Substitutions in a nanobody against a Nitrososphaerota GCN5-related N-acetyltransferase

The surface covered by the binder was made up of several helical segments, their neighboring loops and a little of the strands of a GCN5-related N-acetyltransferase (PatB, malY) from Nitrososphaerota. It mixed aromatic and aliphatic side chains with acidic, basic and neutral polar ones. Nothing was measured in a lab: the structures were computed, and each effect was judged from the predicted interface.

The target sequence, which may be one domain of the protein: MKIKQISFLDKDFSNIRDIRKIVFADEMGIPEHELFDKFDQESDHFIFVEQNNVIGSVRIRQVEDCIKLERMAIYEEFRWKNFGYDAISQIINYYKNKSFTKIILDSIYDIRNFYKKCGFVEVGKIFDRVNLPHIRMELSF

The starting nanobody (VHH): QLQLVESGGGLVQAGGSMRLSCAASRNIIYWSMGWHRQAPGKQRELVAKILGDRTTYADSVKGRFTISRDNTKNTVYLQMNSLKVEDTAVYYCAAVFNVIDFGYWGQGTQVTVSS

Here is the predicted structure of the unmutated complex.
């Protein structure tokens, strides 16, 4: 599996729109107006590609001297195969030499151990977002 | 953490039926639940999974096995009918979170199908 960077203005960004709609809206019931925001235009976007299939995506947004991992999703038929870990590992490697101090994210609380396996640590207290408990996590470069 | 405990395995004759249960320690509403199996000397393989009302089956078990869930009991079931000797394996309950490739495994329950 390989990550591929896609511009917000690229015609292939439709793959990212489809992934977010299926995974966040259809499966989780997150309202469609919360799937996309103004930060999409200024963020880095990656698709995950396995044997010519687009299987997932992530958004990477710069926040001061950090990068923030957001909108991570994998299509249901490609789960259970460790592709999420592989994608995160490639993202970490891509940014480690680009003068950022750390990568941050807000994990759904029940999956925080996935990000711990990837080398992230929990920071702060549990908070609610989209009716799900979340926790901030960080990995220092 | 989400803990998964399988039950219902044992010895059954070929052509028979068996029902496996997987009790989760907390709410499974946002989890894709599944059953995997590992026969001696083989790799673990997907048997069936359920996400919401959607079910998926391995070709080798279609028409014989049925996955279901009861969210009020935090329990997932595997009904196995027309069992074959080739179905002999340790059966594992698994839970994968709906948005990424992460999950938990149970300890497994042995199913042995005798000829």
């Amino acid at each position: 599996m390989k990550i591929k960077q896609i511009s917000f203005l690229d015609k292939d960004f439709s793959n990212i729109r489809d992934i977010r709609k299926i995974v966040f809206a259809d499966e989780m019931g997150i309202p469609e107006h919360e799937l996309f925001d103004k930060f999409d235009q200024e963020s880095d976007h990656f698709i995950f590609v396995e044997q010519n299939n687009v299987i997932g995506s992530v958004r990477i947004r710069q926040v001061e001297d950090c990068i923030k991992l957001e909108r991570m999703a994998i299509y249901e038929e490609f789960r259970w195969k460790n592709f999420g870990y592989d994608a995160i590992s490639q993202i970490i490697n891509y940014y480690k030499n680009k003068s950022f101090t750390k990568i941050i994210l807000d994990s759904i609380y029940d999956i925080r151990n996935f990000y711990k396996k990837c080398g992230f640590v929990e920071v702060g207290k549990i908070f609610d977002r989209v009716n799900l408990p979340h926790i901030r996590m960080e990995l220092s470069f | 953490q989400l803990q998964l405990v399988e039950s219902g395995g044992g010895l059954v004759q070929a052509g028979g039926s068996m029902r496996l249960s997987c009790a989760a320690s907390r709410n499974i509403i946002y989890w894709s639940m599944g059953w995997h199996r590992q026969a001696p000397g083989k790799q673990r393989e997907l048997v069936a999974k359920i996400l919401g009302d959607r079910t998926t089956y391995a070709d080798s078990v279609k028409g014989r096995f049925t996955i279901s869930r009861d969210n009020t009991k935090n329990t997932v079931y595997l009904q196995m009918n027309s069992l074959k000797v080739e179905d002999t394996a340790v059966y594992y309950c698994a839970a994968v979170f709906n948005v990424i490739d992460f999950g938990y495994w149970g300890q497994g329950t042995q199913v042995t199908v005798s000829s």

Residues were numbered sequentially along each chain, without an antibody numbering scheme. At each step a script made one substitution in the working design, the best-ranked variant so far, and the two were compared. The starting nanobody could not be placed on the target with confidence, so its contacts were unknown.

Step 1 was V96Y, which put a large aromatic side chain in place of a CDR3 valine with no assignable target partners. The variant ranked worse and was dropped. It had no reliable placement either, so contacts could not explain the result.

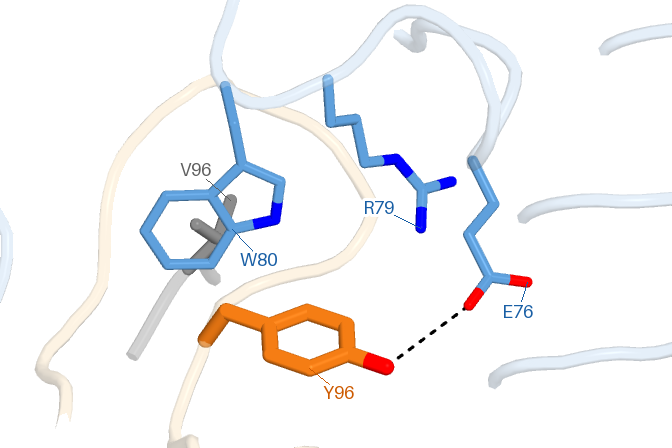
Close-up of V96Y, with the old side chain in gray, the new one in orange and target residues E76, R79 and W80 in blue. Dashes in these pictures mark polar contacts in a single prediction; the discussion ignores those that don't recur across predictions.

In step 2, K49R exchanged a CDR2 lysine, whose contacts were likewise unknown, for arginine. Predicted binding was reduced, and the lysine stayed. The pose remained uncertain. Both residues are positively charged, which suggested that charge alone did not describe what this position needed.

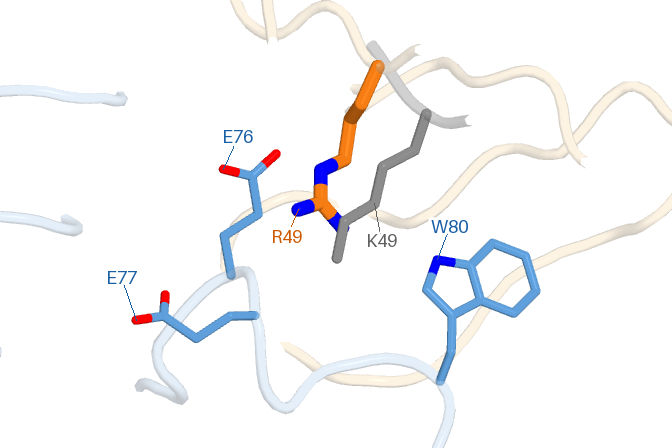
K49R is shown with target residues E76, E77 and W80.

Step 3, F97M, replaced an aromatic ring in CDR3 with a flexible, sulfur-containing chain. The ring's partners were undefined in the starting design. The substitution was computed to be unfavorable and was not kept. A preference for the flat, rigid ring was possible, but there was no trustworthy pose to support that reading.

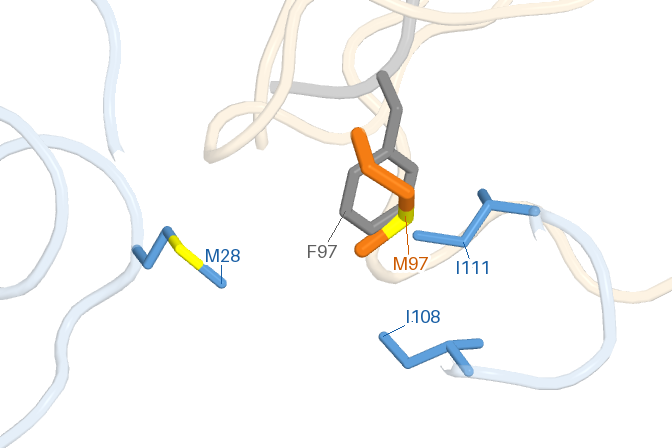
Close-up of F97M with target residues M28, I108 and I111.

Step 4 changed another CDR3 phenylalanine of unknown contacts, through F102L. This was predicted to destabilize the complex, so F102 was retained. Leucine preserved the hydrophobic character of the position, and with the binding orientation still unresolved the loss had no visible cause.

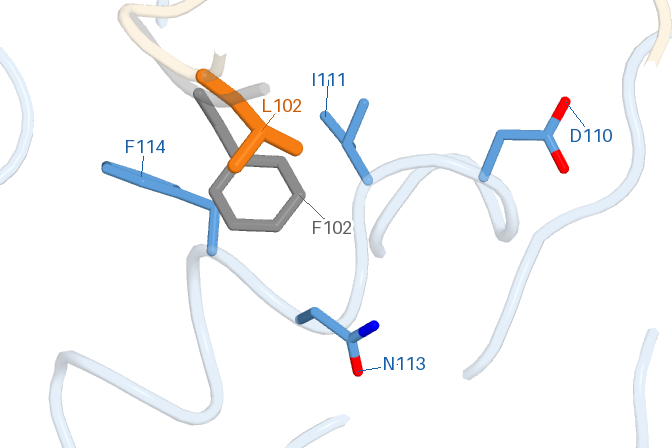
F102L is drawn alongside target residues D110, I111, N113 and F114.

In step 5, D101W swapped a small acidic CDR3 residue, also without established partners, for a bulky indole. The change was predicted to be damaging and was discarded. No dependable pose emerged, so the effect of removing the charge could not be separated from that of adding bulk.

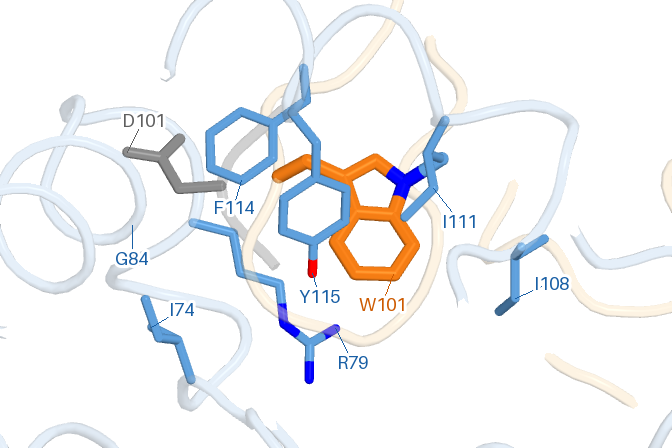
Close-up of D101W, with target residues including I74, R79, I111 and F114.

Step 6 returned to the binder's F102, its contacts still undefined, with F102V. Predicted binding was essentially unchanged, and the starting sequence remained the working design. This variant could be placed, with the valine resting against target I111 and F114. That nonpolar patch plausibly suited valine, although the contacts did not reveal why leucine had fared worse.

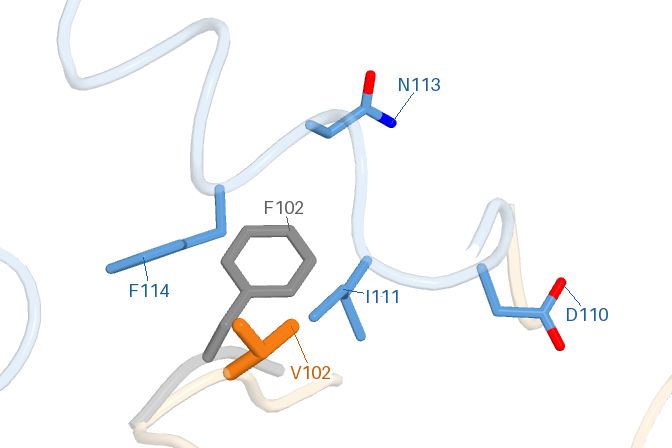
F102V is shown with target residues D110, I111, N113 and F114.

Step 7, D101G, removed the side chain of the CDR3 aspartate, for which no contacts had yet been assigned. It was predicted to be tolerated, ranking about level with the working design, and was not carried forward. The glycine only grazed target R79. Since the carboxylate seemed dispensable in this background, bulk became the likelier reason for the earlier result with tryptophan.

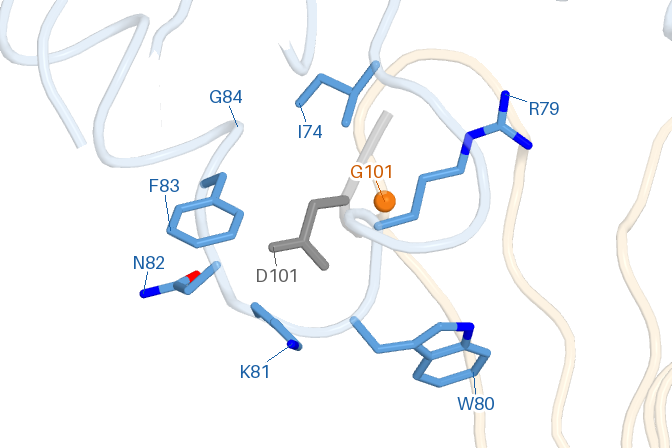
Close-up of D101G with target I74 and the stretch from R79 to G84.

In step 8, V99L lengthened a CDR3 valine of unknown contacts by one carbon and moved its branch point away from the backbone. The variant ranked far better and became the working design. The nanobody now had a defined pose, in which L99 packed against target F24 and A73 and formed a backbone-to-backbone hydrogen bond with target I74. Leucine's extra reach probably let it meet these nonpolar residues while its main chain paired with the target's, which would help hold the loop in place.

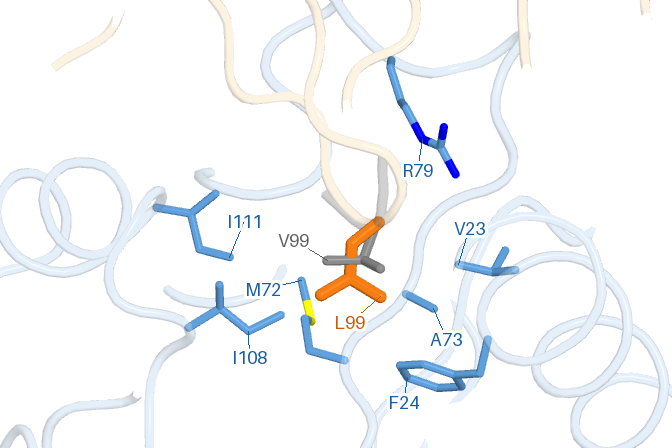
V99L is drawn among target residues including V23, F24, M72 and A73.

Step 9 was Y30R in CDR1, where the tyrosine lay against target M28 and L132. Predicted binding was sharply reduced, and the tyrosine stayed. With arginine, the nanobody could no longer be positioned reliably. Methionine and leucine offer a good surface for an aromatic ring but nothing to compensate a charge, which may account for the loss.

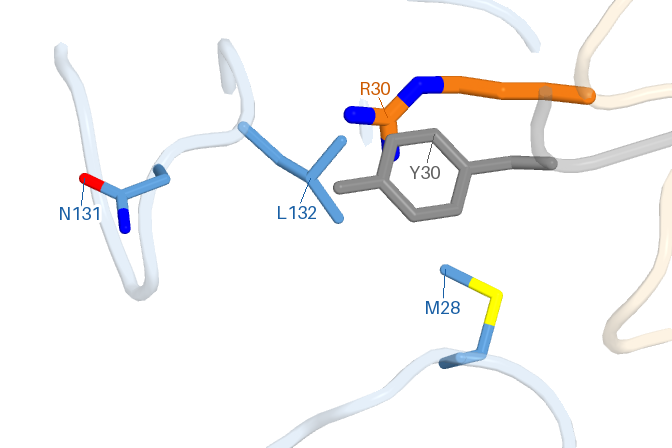
Close-up of Y30R with target residues M28, N131 and L132.

Step 10, G103S, added a small side chain to a CDR3 glycine that made no consistent contact with the target. It was computed to be strongly unfavorable and was dropped. The pose became uncertain, and no direct contact of the glycine explained why. Glycine can adopt backbone angles that other residues resist, so the loop may have relied on it for its shape.

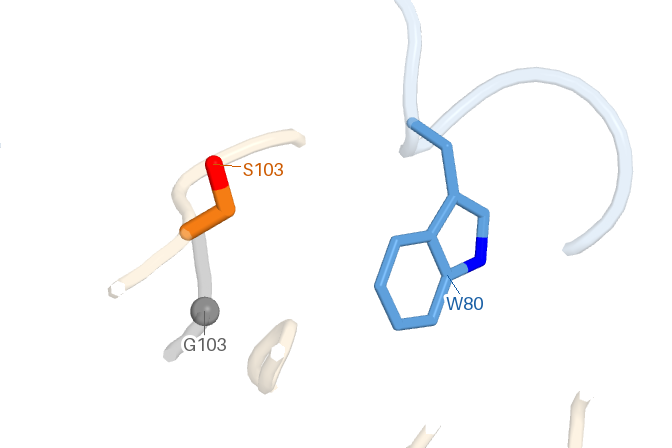
G103S is shown with target residue W80.

In step 11, S32H placed an imidazole ring at a CDR1 position where serine just brushed target E76. This variant ranked far worse, leaving the working design as it was. It also lost its well-defined placement. Histidine may have been too large for the available space, though no reliable structure was there to show a clash.

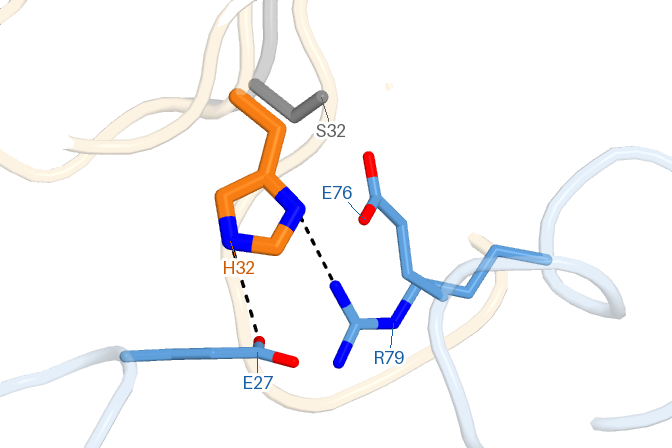
Close-up of S32H with target residues E27, E76 and R79.

Step 12 was G52N, at a CDR2 glycine with no persistent target contact. The substitution was predicted to stabilize the complex and was kept, so the working design now carried G52N/V99L. The asparagine made a hydrogen bond to the backbone of target E27. An amide is well suited to pairing with exposed main-chain groups, and this added attachment for CDR2 was the likely source of the gain.

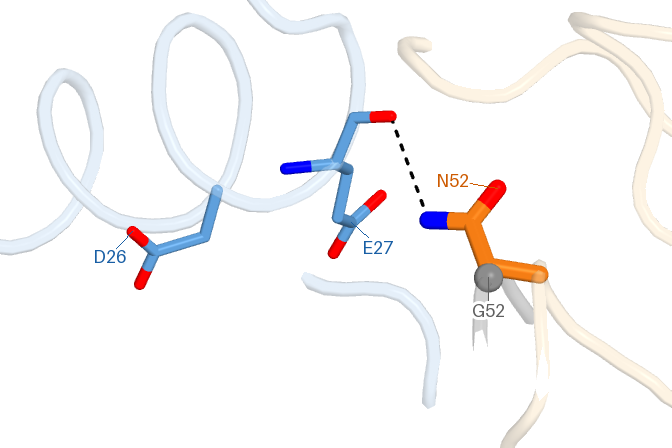
G52N is drawn alongside target residues D26 and E27.

Step 13, L99M, altered the CDR3 leucine that sat against target F24 and A73 and shared a backbone hydrogen bond with I74. Predicted binding stayed about the same, and leucine was retained. Methionine preserved the hydrogen bond and contacted target V23, F24 and I108, while binder I100 gained a contact with target I111. A flexible hydrophobic chain of similar volume apparently served equally well through a somewhat different set of neighbors.

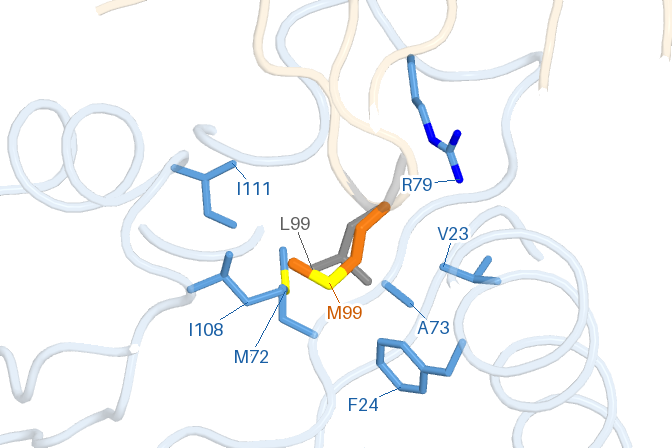
Close-up of L99M, with target residues including V23, F24, A73 and I108.

In step 14, L99F put an aromatic ring in place of the same leucine, with its packing against target F24 and A73 and its backbone bond to I74. The change was predicted to be severely damaging and was not adopted. The binder shifted to a different pose, in which F99 lay against target M72, I74, I111, F114 and Y115 without the backbone hydrogen bond. Binder W31 now met target I111, binder R54 formed a salt bridge with target E27, and the backbone of binder N98 bonded to target R79. Meanwhile, binder L51 left target E76, and binder D101 lost its bond to the backbone of target G84. The ring was probably too large or rigid for leucine's site, and the new contacts did not appear to make up for the disrupted arrangement.

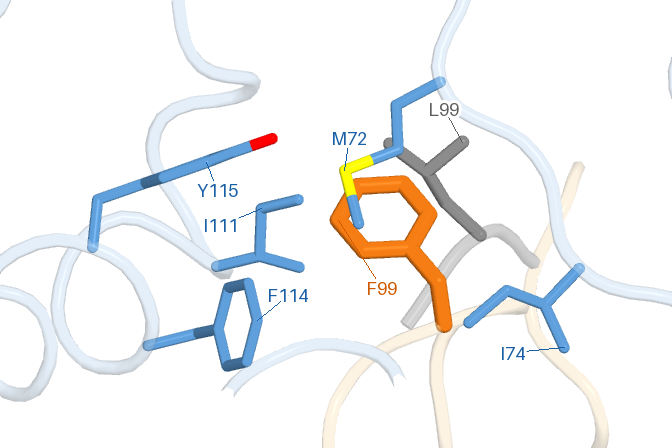
L99F is shown with the old binder laid onto the new pose, beside target residues M72, I74, I111, F114 and Y115.

Step 15, F102A, trimmed a CDR3 ring that in the working design covered target I111, N113 and F114. The variant ranked worse, and phenylalanine stayed. Alanine still touched I111 and F114 but did not reach N113. Elsewhere, binder S32 gained a hydrogen bond to target E76, the backbone of binder N98 gained one to target R79, and binder L99 traded target A73 for M28. Thinner coverage of the patch may have caused the decline. Size alone could not explain this position, however, because in the starting background valine had been tolerated and the larger leucine had not.

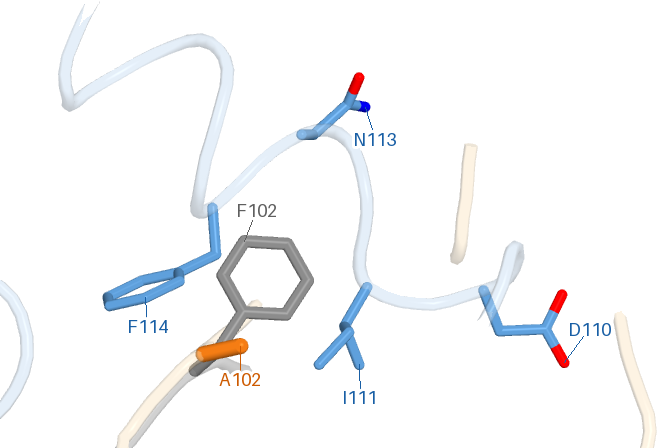
Close-up of F102A with target residues D110, I111, N113 and F114.

Step 16 was L99G, which removed the side chain lying against target F24 and A73 from the residue whose backbone paired with I74. It was predicted to destabilize the complex greatly, so leucine was retained. Glycine kept the backbone hydrogen bond but none of the packing, and binder Y30 lost its contact with target M28. Binder I100 picked up target I111, and binder D101 formed hydrogen bonds to the backbone of target W80 and K81. The result implied that main-chain pairing was insufficient without a side chain to fill the site, and glycine's flexibility may have added to the cost.

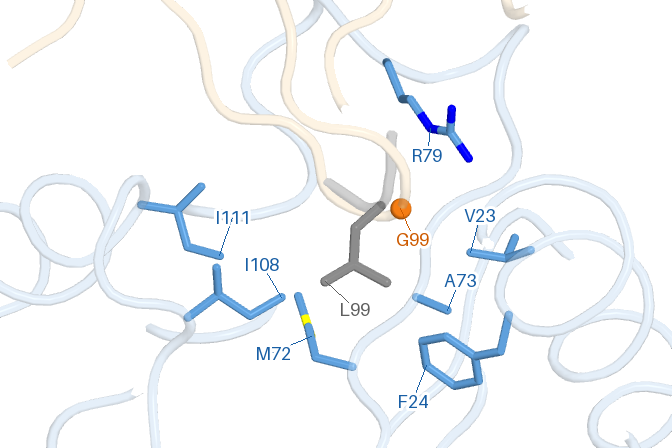
L99G is drawn among target residues including V23, F24, M72 and A73.

In step 17, S32T added a methyl group to the CDR1 serine that lightly touched target E76. Predicted binding was improved, and the substitution joined the working design. Threonine made only glancing contact with target E76 and R79, too little to explain the gain. Its small, branched side chain may have steadied the local backbone or filled a space too tight for histidine.

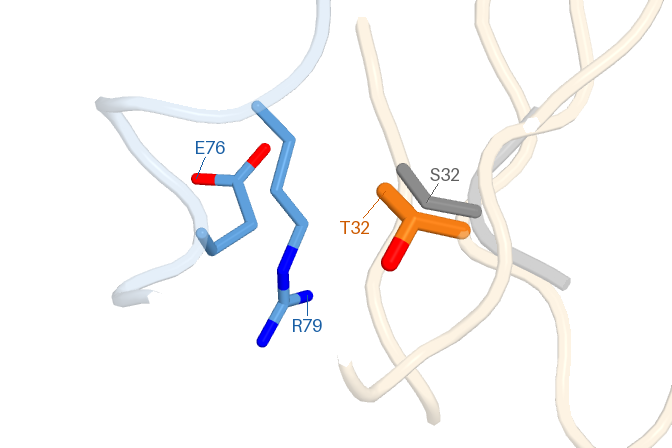
Close-up of S32T with target residues E76 and R79.

The best design overall was S32T/G52N/V99L. It ranked far better than the start, and its interface was predicted with moderate confidence.

Its sequence: QLQLVESGGGLVQAGGSMRLSCAASRNIIYWTMGWHRQAPGKQRELVAKILNDRTTYADSVKGRFTISRDNTKNTVYLQMNSLKVEDTAVYYCAAVFNLIDFGYWGQGTQVTVSS

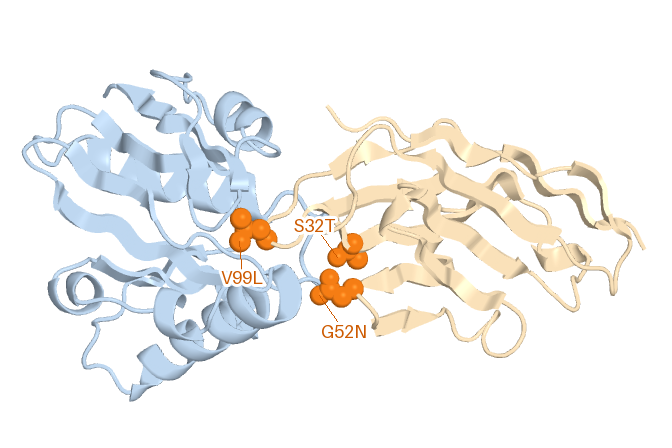
The whole final complex, with the target in pale blue, the binder in pale orange and the side chains that differ from the start as orange spheres.

In the final model, CDR3 carried most of the interface. Binder L99 packed against target F24 and A73 and paired with the backbone of I74. Around it, binder F97 met target M28, I108 and I111, binder I100 met target M72, I111 and F114, and binder F102 covered target I111, N113 and F114. Binder N98 lay against target E27 and M28, and binder V96 against target R79 and W80, with the framework residue W105 also touching that tryptophan. Binder D101 contacted target R79 and N82 and hydrogen-bonded to the backbone of N82, F83 and G84. From CDR1, Y30 rested on target M28 and L132. From CDR2, K49 formed a salt bridge with target E76, L51 touched target E27 and E76, and N52 bonded to the backbone of target D26 and E27.

For this target, the predictions favored a largely hydrophobic CDR3 with a medium-sized, nonaromatic side chain at binder position 99. Leucine or methionine suited it, whereas valine and glycine seemed too small and phenylalanine too bulky. They also favored tyrosine over arginine at 30, threonine over serine and especially histidine at 32, asparagine at 52 for reaching the target backbone, and glycine over serine at 103. Phenylalanine was the best-supported choice at 102, although valine matched it in the starting background. The preferences for lysine at 49, valine at 96 and phenylalanine at 97 were less certain because they came from comparisons without reliable poses, as did the case against tryptophan at 101, where glycine was tolerated. The changes that the predictions most clearly argued against were emptying or overfilling the site at 99, putting a charge against the nonpolar partners of Y30, and giving position 32 a ring or position 103 a side chain.